# Side-chain swaps in a minibinder against a Maribacter lipocalin-like protein

The target was a lipocalin-like domain-containing protein from Maribacter.

Target sequence: MRYLFPFLFVMLLGCTDDDLNGDVIIHDIIGKWQLEATKISPGGIVDWTFVDDGVVYEFSKDGTLQLSKWEGCKAPVNGTFAIGEERLYLRFLCNSELYEPVYLISFEESKLILGFLGCIEECSYRFKKID

Starting minibinder, 82 residues: SEMAEFAKALLRFLEKKAGKDDPKYKNLRRLLFEYGKSPPSQSVSKSKKLLKELQDVYEKYKDEEDPNKMFDEAIEAVKRAL

A model of the two together, with the target as the first chain:
């Protein structure tokens, strides 16, 4: 019974790399972000298309989410978010219907980049920080 | 998502049968892309409904050499989901 530590200690030394990215992403997304551009491609190369008056996502430290608008829903839309393995999980109700989109999440030059995992090709969304 | 993964698998199956230049293949691929960017694709219940409809279409026609009935029914299912 007193020899468990040496065996477990050797196993733990090899696993260090991926957990730190999740914590950094959580810290970096808190606040308000406005959609400024989309890159939506059915299979060809496209550039970012600018969006006028884009939706605002607000991520709060308590894990709550607010969307300034969502198609077919009463605004604002309230929900929750979680982050794991470089994925952003959203959860919200619209007209009593549950929505659970999942994105690949990254940052590029202080922009938030979301890649929608429900799209069969590329559906990417670029957000600017507004507070 | 489970729906997006099945849609890609269905497209690979149909591409092998008809080729990437087949007009019905191109149409189905376009419709599935349009669905993916639409709000229903983010709904739990609506995405599960389309998934089941596409699975049923696949099971119904998977052994037929001519893919046209599978194309036609899959296309109509995606159109209803849009």
């Amino acid at each position: 019974m007193r020899y468990l530590f040496p065996f477990l200690f050797v196993m733990l030394l090899g696993c260090t790399d991926d957990d730190l990215n999740g914590d950094v992403i959580i810290h970096d997304i808190i606040g308000k972000w406005q959609l400024e551009a989309t890159k939506i491609s059915p299979g060809g190369i496209v550039d970012w298309t600018f969006v006028d008056d884009g939706v605002v996502y607000e991520f709060s430290k308590d894990g709550t989410l607010q969307l300034s608008k969502w198609e077919g829903c009463k605004a604002p839309v309230n929900g929750t978010f979680a982050i794991g393995e470089e994925r952003l999980y959203l959860r919200f109700l619209c007209n009593s219907e549950l929505y659970e989109p999942v994105y690949l999440i990254s940052f590029e030059e202080s922009k938030l980049i979301l890649g929608f995992l429900g799209c069969i090709e590329e559906c990417s969304y670029r957000f600017k920080k507004i507070d | 998502s489970e729906m997006a993964e099945f849609a890609k698998a269905l497209l690979r199956f149909l591409e092998k049968k008809a080729g990437k230049d087949d007009p019905k293949y191109k149409n189905l691929r376009r419709l599935l892309f349009e669905y993916g960017k639409s709000p229903p694709s983010q709904s739990v219940s609506k995405s599960k409904k389309l998934l089941k409809e596409l699975q049923d279409v696949y099971e119904k026609y998977k052994d037929e050499e001519d893919p046209n009935k599978m194309f036609d029914e899959a296309i109509e299912a995606v159109k209803r989901a849009l």

Every structure and outcome here came from a prediction, and none was measured in a lab.

## Trial 1: F33H and V44P

Swapping F33H into the binder's second helix and V44P into its third was strongly disfavored by the calculation. F33 had nestled against target residues I40, S41, P42, C119, I120, E121 and C123, while V44 touched the target's L98 and E100 and shared a backbone hydrogen bond with L98.

The variant could not be placed reliably. Proline lacks a backbone NH and may have disrupted that pairing, though this trial could not separate the swaps. The starting design remained the template, the best design so far and the basis for the next trial.

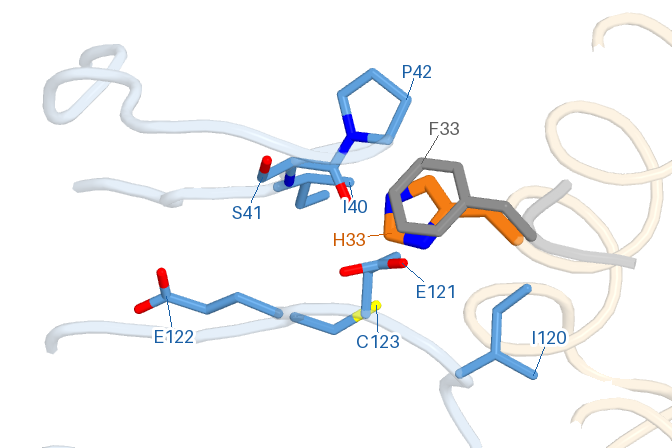
F33H beside target residues I40, P42, I120 and C123, with the old side chain gray, the new one orange and the target blue. Each close-up shows one of several predicted models, with close polar atoms joined by dashes; the text goes by what most predictions agree on, which may be fewer bonds.

## Trial 2: G36N

G36N, in the second helix, was predicted to impair binding severely. The glycine had grazed the target's F116, G118 and C119, and with asparagine no convincing bound arrangement emerged. There may be little room for a side chain here.

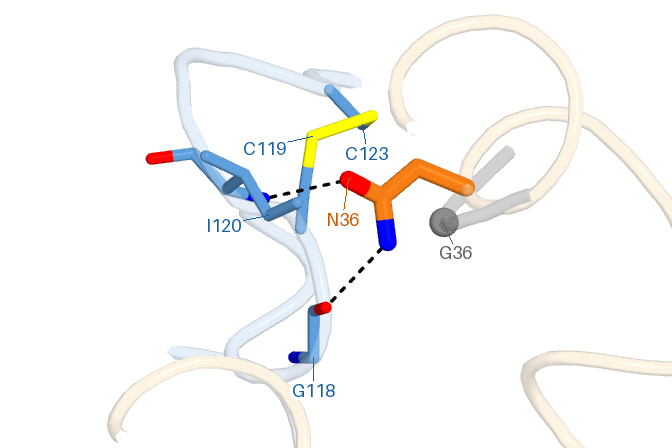
G36N with target residues G118, C119, I120 and C123.

## Trial 3: A7M

A7M, in the first helix, made no appreciable difference in silico and was not kept. Methionine rested against the target's I120, which alanine had only brushed, and binder S1 gained a hydrogen bond to the target's L117 backbone. However, binder F33 lost touch with target C119, perhaps offsetting those gains.

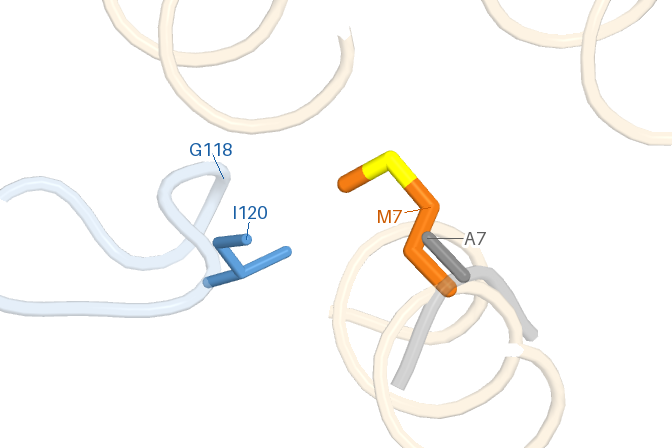
A7M near target residues G118 and I120.

## Trial 4: S41A and S47T

Together, S41A and S47T outperformed the template in silico, and both were carried forward. In the loop between the second and third helices, A41 settled against the target's F116, which serine had scarcely reached. A small nonpolar side chain suits an aromatic neighbor, making this a plausible source of the gain. Position 47, in the third helix, had no lasting target contact either way, but its contribution could not be excluded.

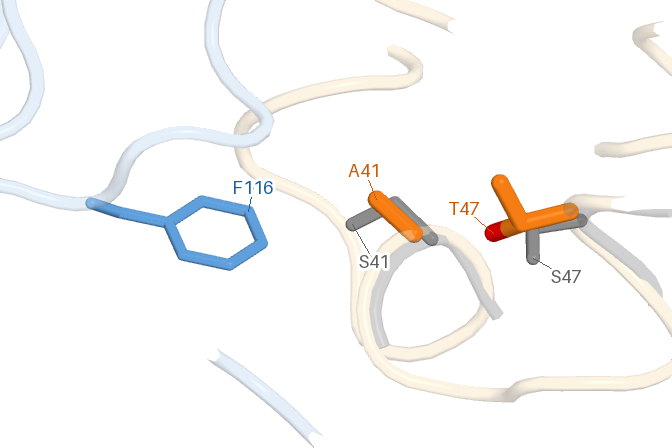
S41A and S47T, shown with target residue F116.

## Trial 5: K16E

K16E reversed a charge on the first helix and left predicted binding essentially unchanged. Neither side chain engaged the target consistently, which probably explains the indifference. The template kept its lysine.

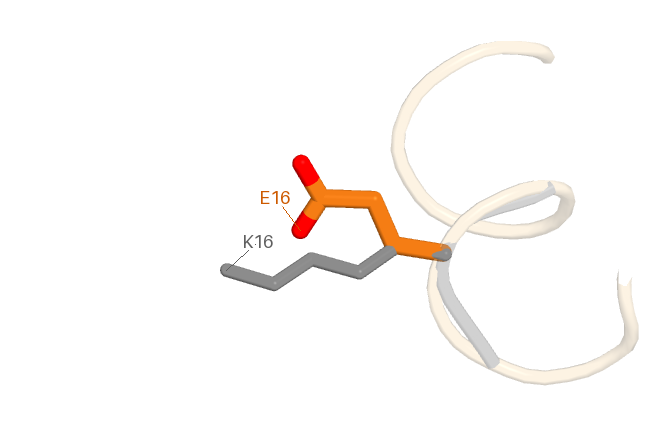
K16E, with no target residue close enough to draw.

## Trial 6: K37L and V44I

The combination of K37L and V44I underperformed badly in silico. On the second helix, leucine made firmer contact with the target's I40 and C123 than lysine had. Isoleucine at 44, however, only skimmed target L98 and E100, and the backbone hydrogen bond to L98 disappeared. Its extra bulk may have pushed the backbones apart, although neither swap was tested alone.

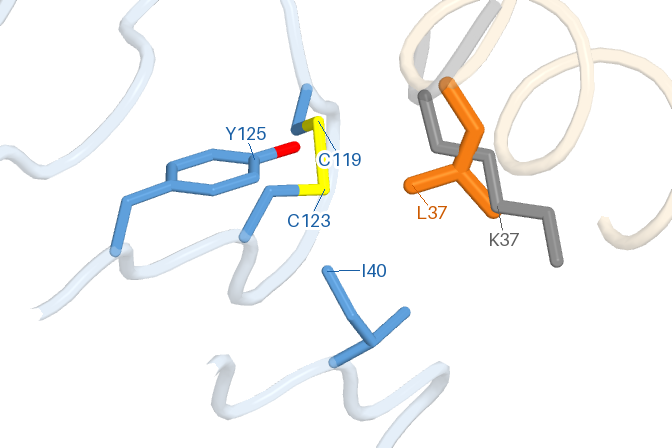
K37L among target residues I40, C119, C123 and Y125.

## Trial 7: Y35F and P40A

Y35F in the second helix and P40A in the following loop were favored by the calculation and joined the template. Neither position held a steady contact with the target before or after, but binder Q42 gained a hydrogen bond to target Y103. Removing a hydroxyl or a rigid proline might have let the binder settle differently, though the contacts offered no firm explanation.

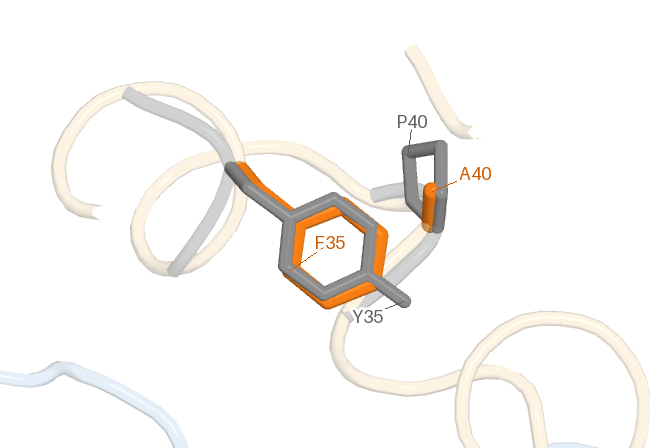
Y35F and P40A, with no target residue near enough to show.

## Trial 8: R29H

R29H, in the second helix, was predicted to improve binding and was adopted. Arginine had formed a salt bridge with the target's E121, whereas histidine hydrogen-bonded to that glutamate and lay against it. Binder K37 also came to rest on target I40, while Q42's bond to target Y103 vanished. A compact polar ring may have fitted this spot better than a long, flexible charged chain.

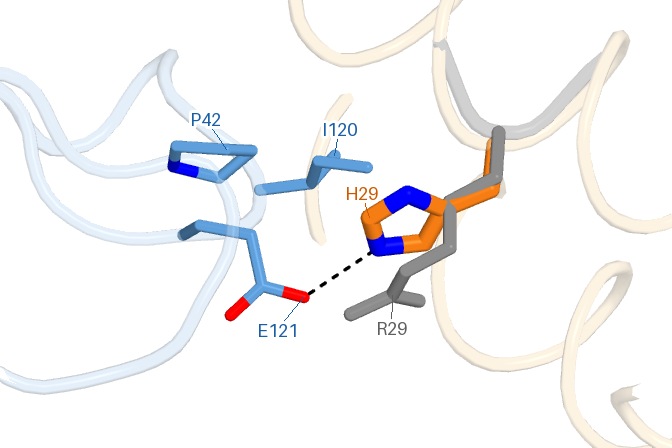
R29H beside target residues P42, I120 and E121.

## Trial 9: H29Y and L32V

With H29Y and L32V, both in the second helix, the design underperformed the template in silico. Tyrosine preserved the hydrogen bond to target E121, and both new side chains leaned on target I120. Meanwhile, binder F33 lost target C119 and binder K37 lost target I40. Closer contact at one part of the helix may have cost it the fit farther along.

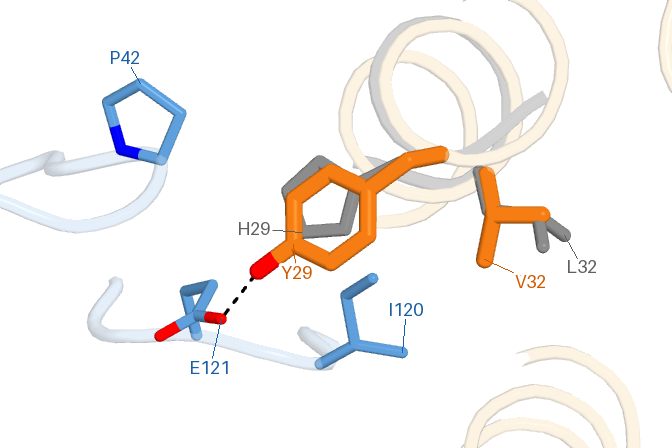
H29Y and L32V with target residues P42, I120 and E121.

## Trial 10: V44D

V44D was heavily disfavored by the calculation. Aspartate retained the backbone hydrogen bond and the contact with target L98, but placed a negative charge beside target E100, where valine had offered a nonpolar surface. Repulsion was the likely cause, suggesting that backbone pairing alone was not enough.

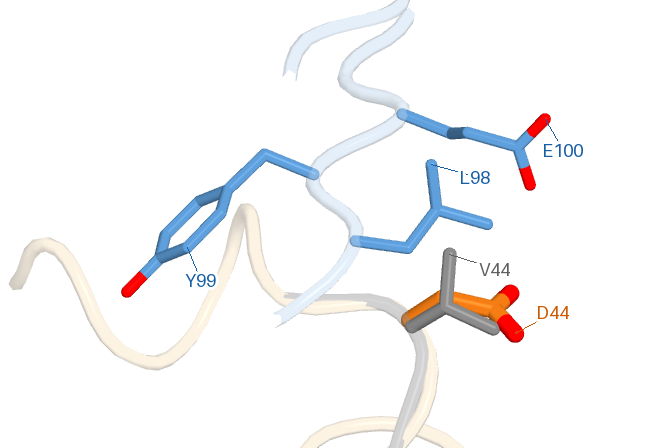
V44D alongside target residues L98, Y99 and E100.

## Trial 11: K46D

K46D, in the third helix, came out level with the template in silico and was not retained. It replaced a salt bridge to the target's E97 with neighboring negative charges, while binder S45 gained a hydrogen bond to E97. That bond may have compensated, or the salt bridge may have been worth little.

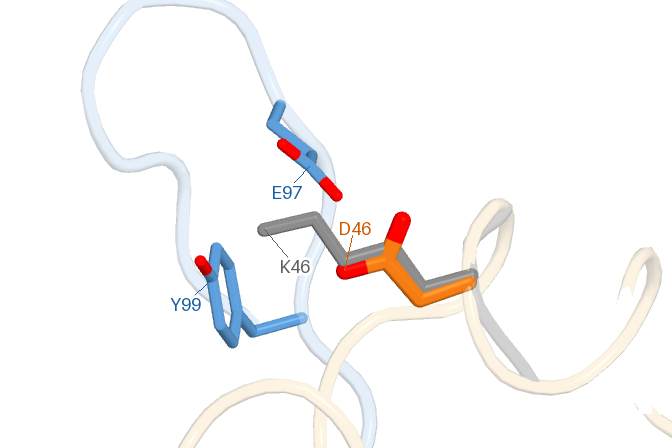
K46D near target residues E97 and Y99.

## Trial 12: F33H and Q42M

Pairing F33H with the loop swap Q42M had little effect on predicted binding, so the template stood. Histidine gave up most of phenylalanine's contacts, but still touched target P42 and hydrogen-bonded to the target's S41 backbone. Binder H29 and L32 both gained contact with target I120, possibly making up the loss.

Methionine preserved glutamine's contacts with target W70, P101 and F116 and its backbone bond to E100, losing only Y99. In hindsight, this result made V44P the likelier culprit in trial 1.

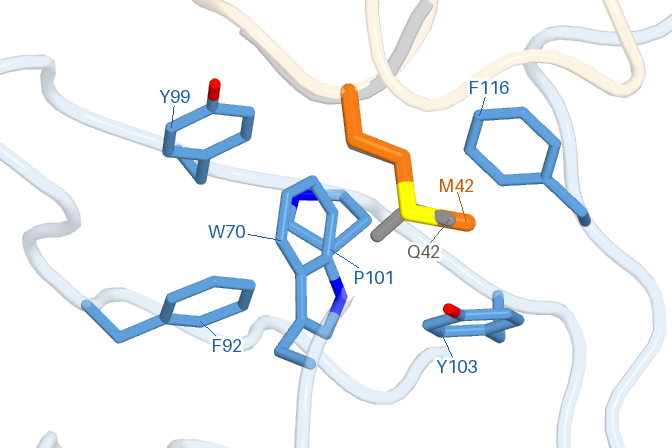
Q42M among target residues W70, Y99, P101 and F116.

## Trial 13: F33T and Q42W

At the same positions, F33T and Q42W were predicted to impair binding sharply. Threonine hardly reached the patch that phenylalanine had covered, although binder H29 and L32 again met target I120. Tryptophan maintained glutamine's contacts, including the backbone bond to target E100. The lost coverage at 33 seemed the likelier problem, but tryptophan's bulk could also have contributed.

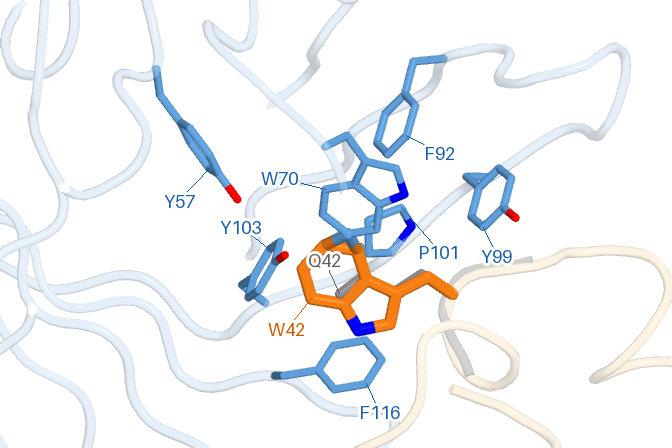
Q42W with target residues W70, Y99, P101 and F116.

## Trial 14: A41F

The loop swap A41F was disfavored by the calculation. Alanine had sat against target F116, but phenylalanine found no stable partner. The loop's contacts shifted: binder P39 traded target E71 for F116, binder A40 met target W70, and binder Q42 lost target W70 and Y99. The ring apparently did not fit, and a new hydrogen bond from binder K37's backbone to target Y125 did not rescue it.

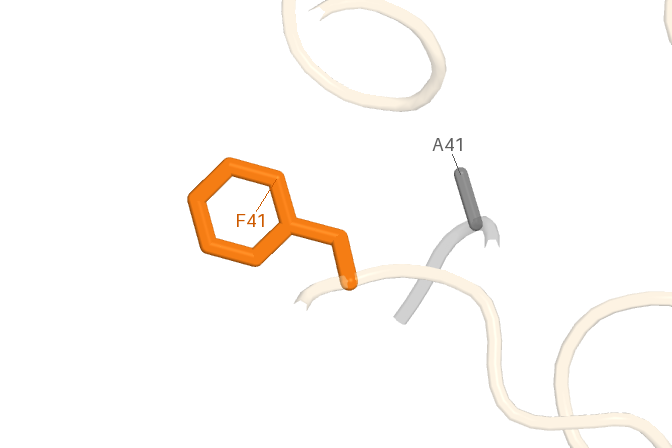
A41F, with the old binder laid onto the new pose and no target residue close enough to draw.

## Trial 15: A4H and G36F

A4H in the first helix, combined with G36F, fell far below the template in silico. Histidine kept alanine's contact with target G118 and hydrogen-bonded to the target's L117 backbone, while phenylalanine pressed against target G118, C119 and I120.

In exchange, binder F33 lost target C119 and C123, and binder S1 lost a backbone bond to target L117. Crowding at 36 would agree with trial 2, although A4H may have shared the blame.

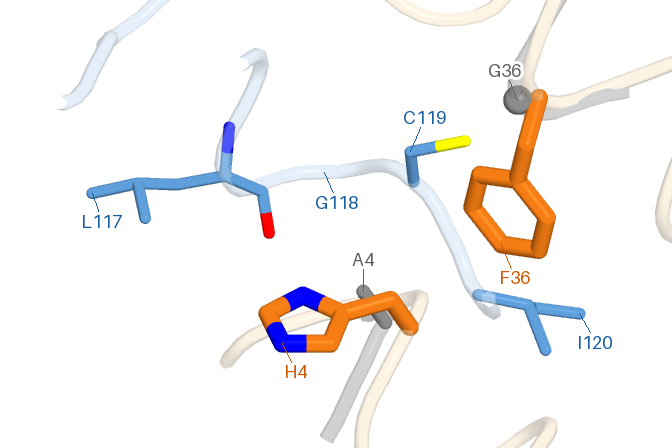
G36F and A4H beside target residues L117, G118, C119 and I120.

## Trial 16: F33Q and A41W

F33Q with A41W underperformed by a wide margin in silico. Glutamine hydrogen-bonded to the target backbone at S41 and E121, but lost the ring's contacts with I40, P42, C119 and C123. Tryptophan left target F116 and only grazed E71, and the loop's contacts shifted as in trial 14. Both reduced nonpolar coverage and an oversized loop residue plausibly hurt.

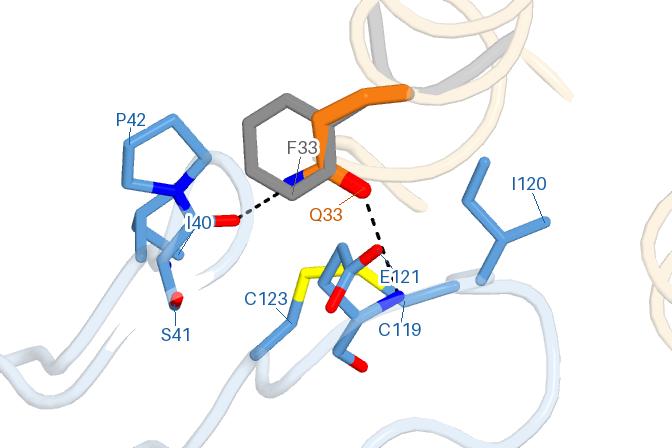
F33Q among target residues I40, S41, P42, I120 and E121.

## Trial 17: S43I

S43I, in the loop, was neither favored nor disfavored by the calculation and was left out. Isoleucine stayed against the target's E97 and Y99 but could not make serine's hydrogen bond to E97. Binder K46 lost its salt bridge and binder P39 lost target E71, while binder S45 bonded to target E97. That glutamate seemed able to change partners at little cost.

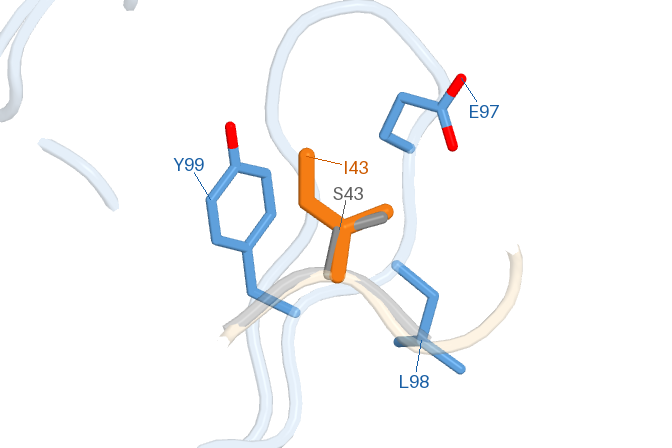
S43I next to target residues E97, L98 and Y99.

## The final design

The best design came from trial 8 and carried R29H, Y35F, P40A, S41A and S47T. It far outperformed the starting design in silico, and its interface was predicted with confidence.

Final sequence: SEMAEFAKALLRFLEKKAGKDDPKYKNLHRLLFEFGKSPAAQSVSKTKKLLKELQDVYEKYKDEEDPNKMFDEAIEAVKRAL

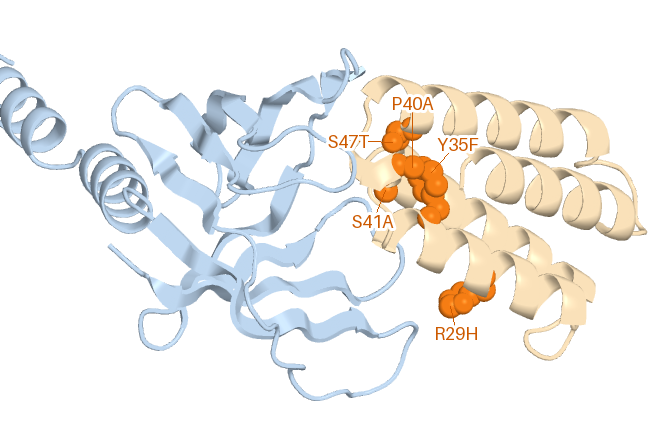
The final complex, with the target pale blue, the binder pale orange and side chains that differ from the start as orange spheres.

## What this target wants from a binder

On the binder's second helix, the predictions favored a ring at 33, with phenylalanine spanning the target's I40–P42 stretch and the region around I120. Histidine was tolerated there alongside Q42M, while threonine and glutamine appeared only in poorly performing pairs. Histidine beat arginine at 29, facing target E121, and glycine was the best residue tried at 36.

In the binder's loop and third helix, the calculations favored designs with a small alanine at 41 against target F116, and with backbone hydrogen bonds from 42 to target E100 and from 44 to target L98. Glutamine, or apparently methionine, suited 42 beside target W70 and P101, and compact, uncharged valine suited 44. Binder positions 7, 16, 43 and 46 tolerated the swaps tried.

The predictions argued against bulk at binder positions 36 and 41, negative charge at 44, and probably proline or isoleucine there too. New contacts generally did not pay when they disturbed the fit of binder F33, Q42 or V44.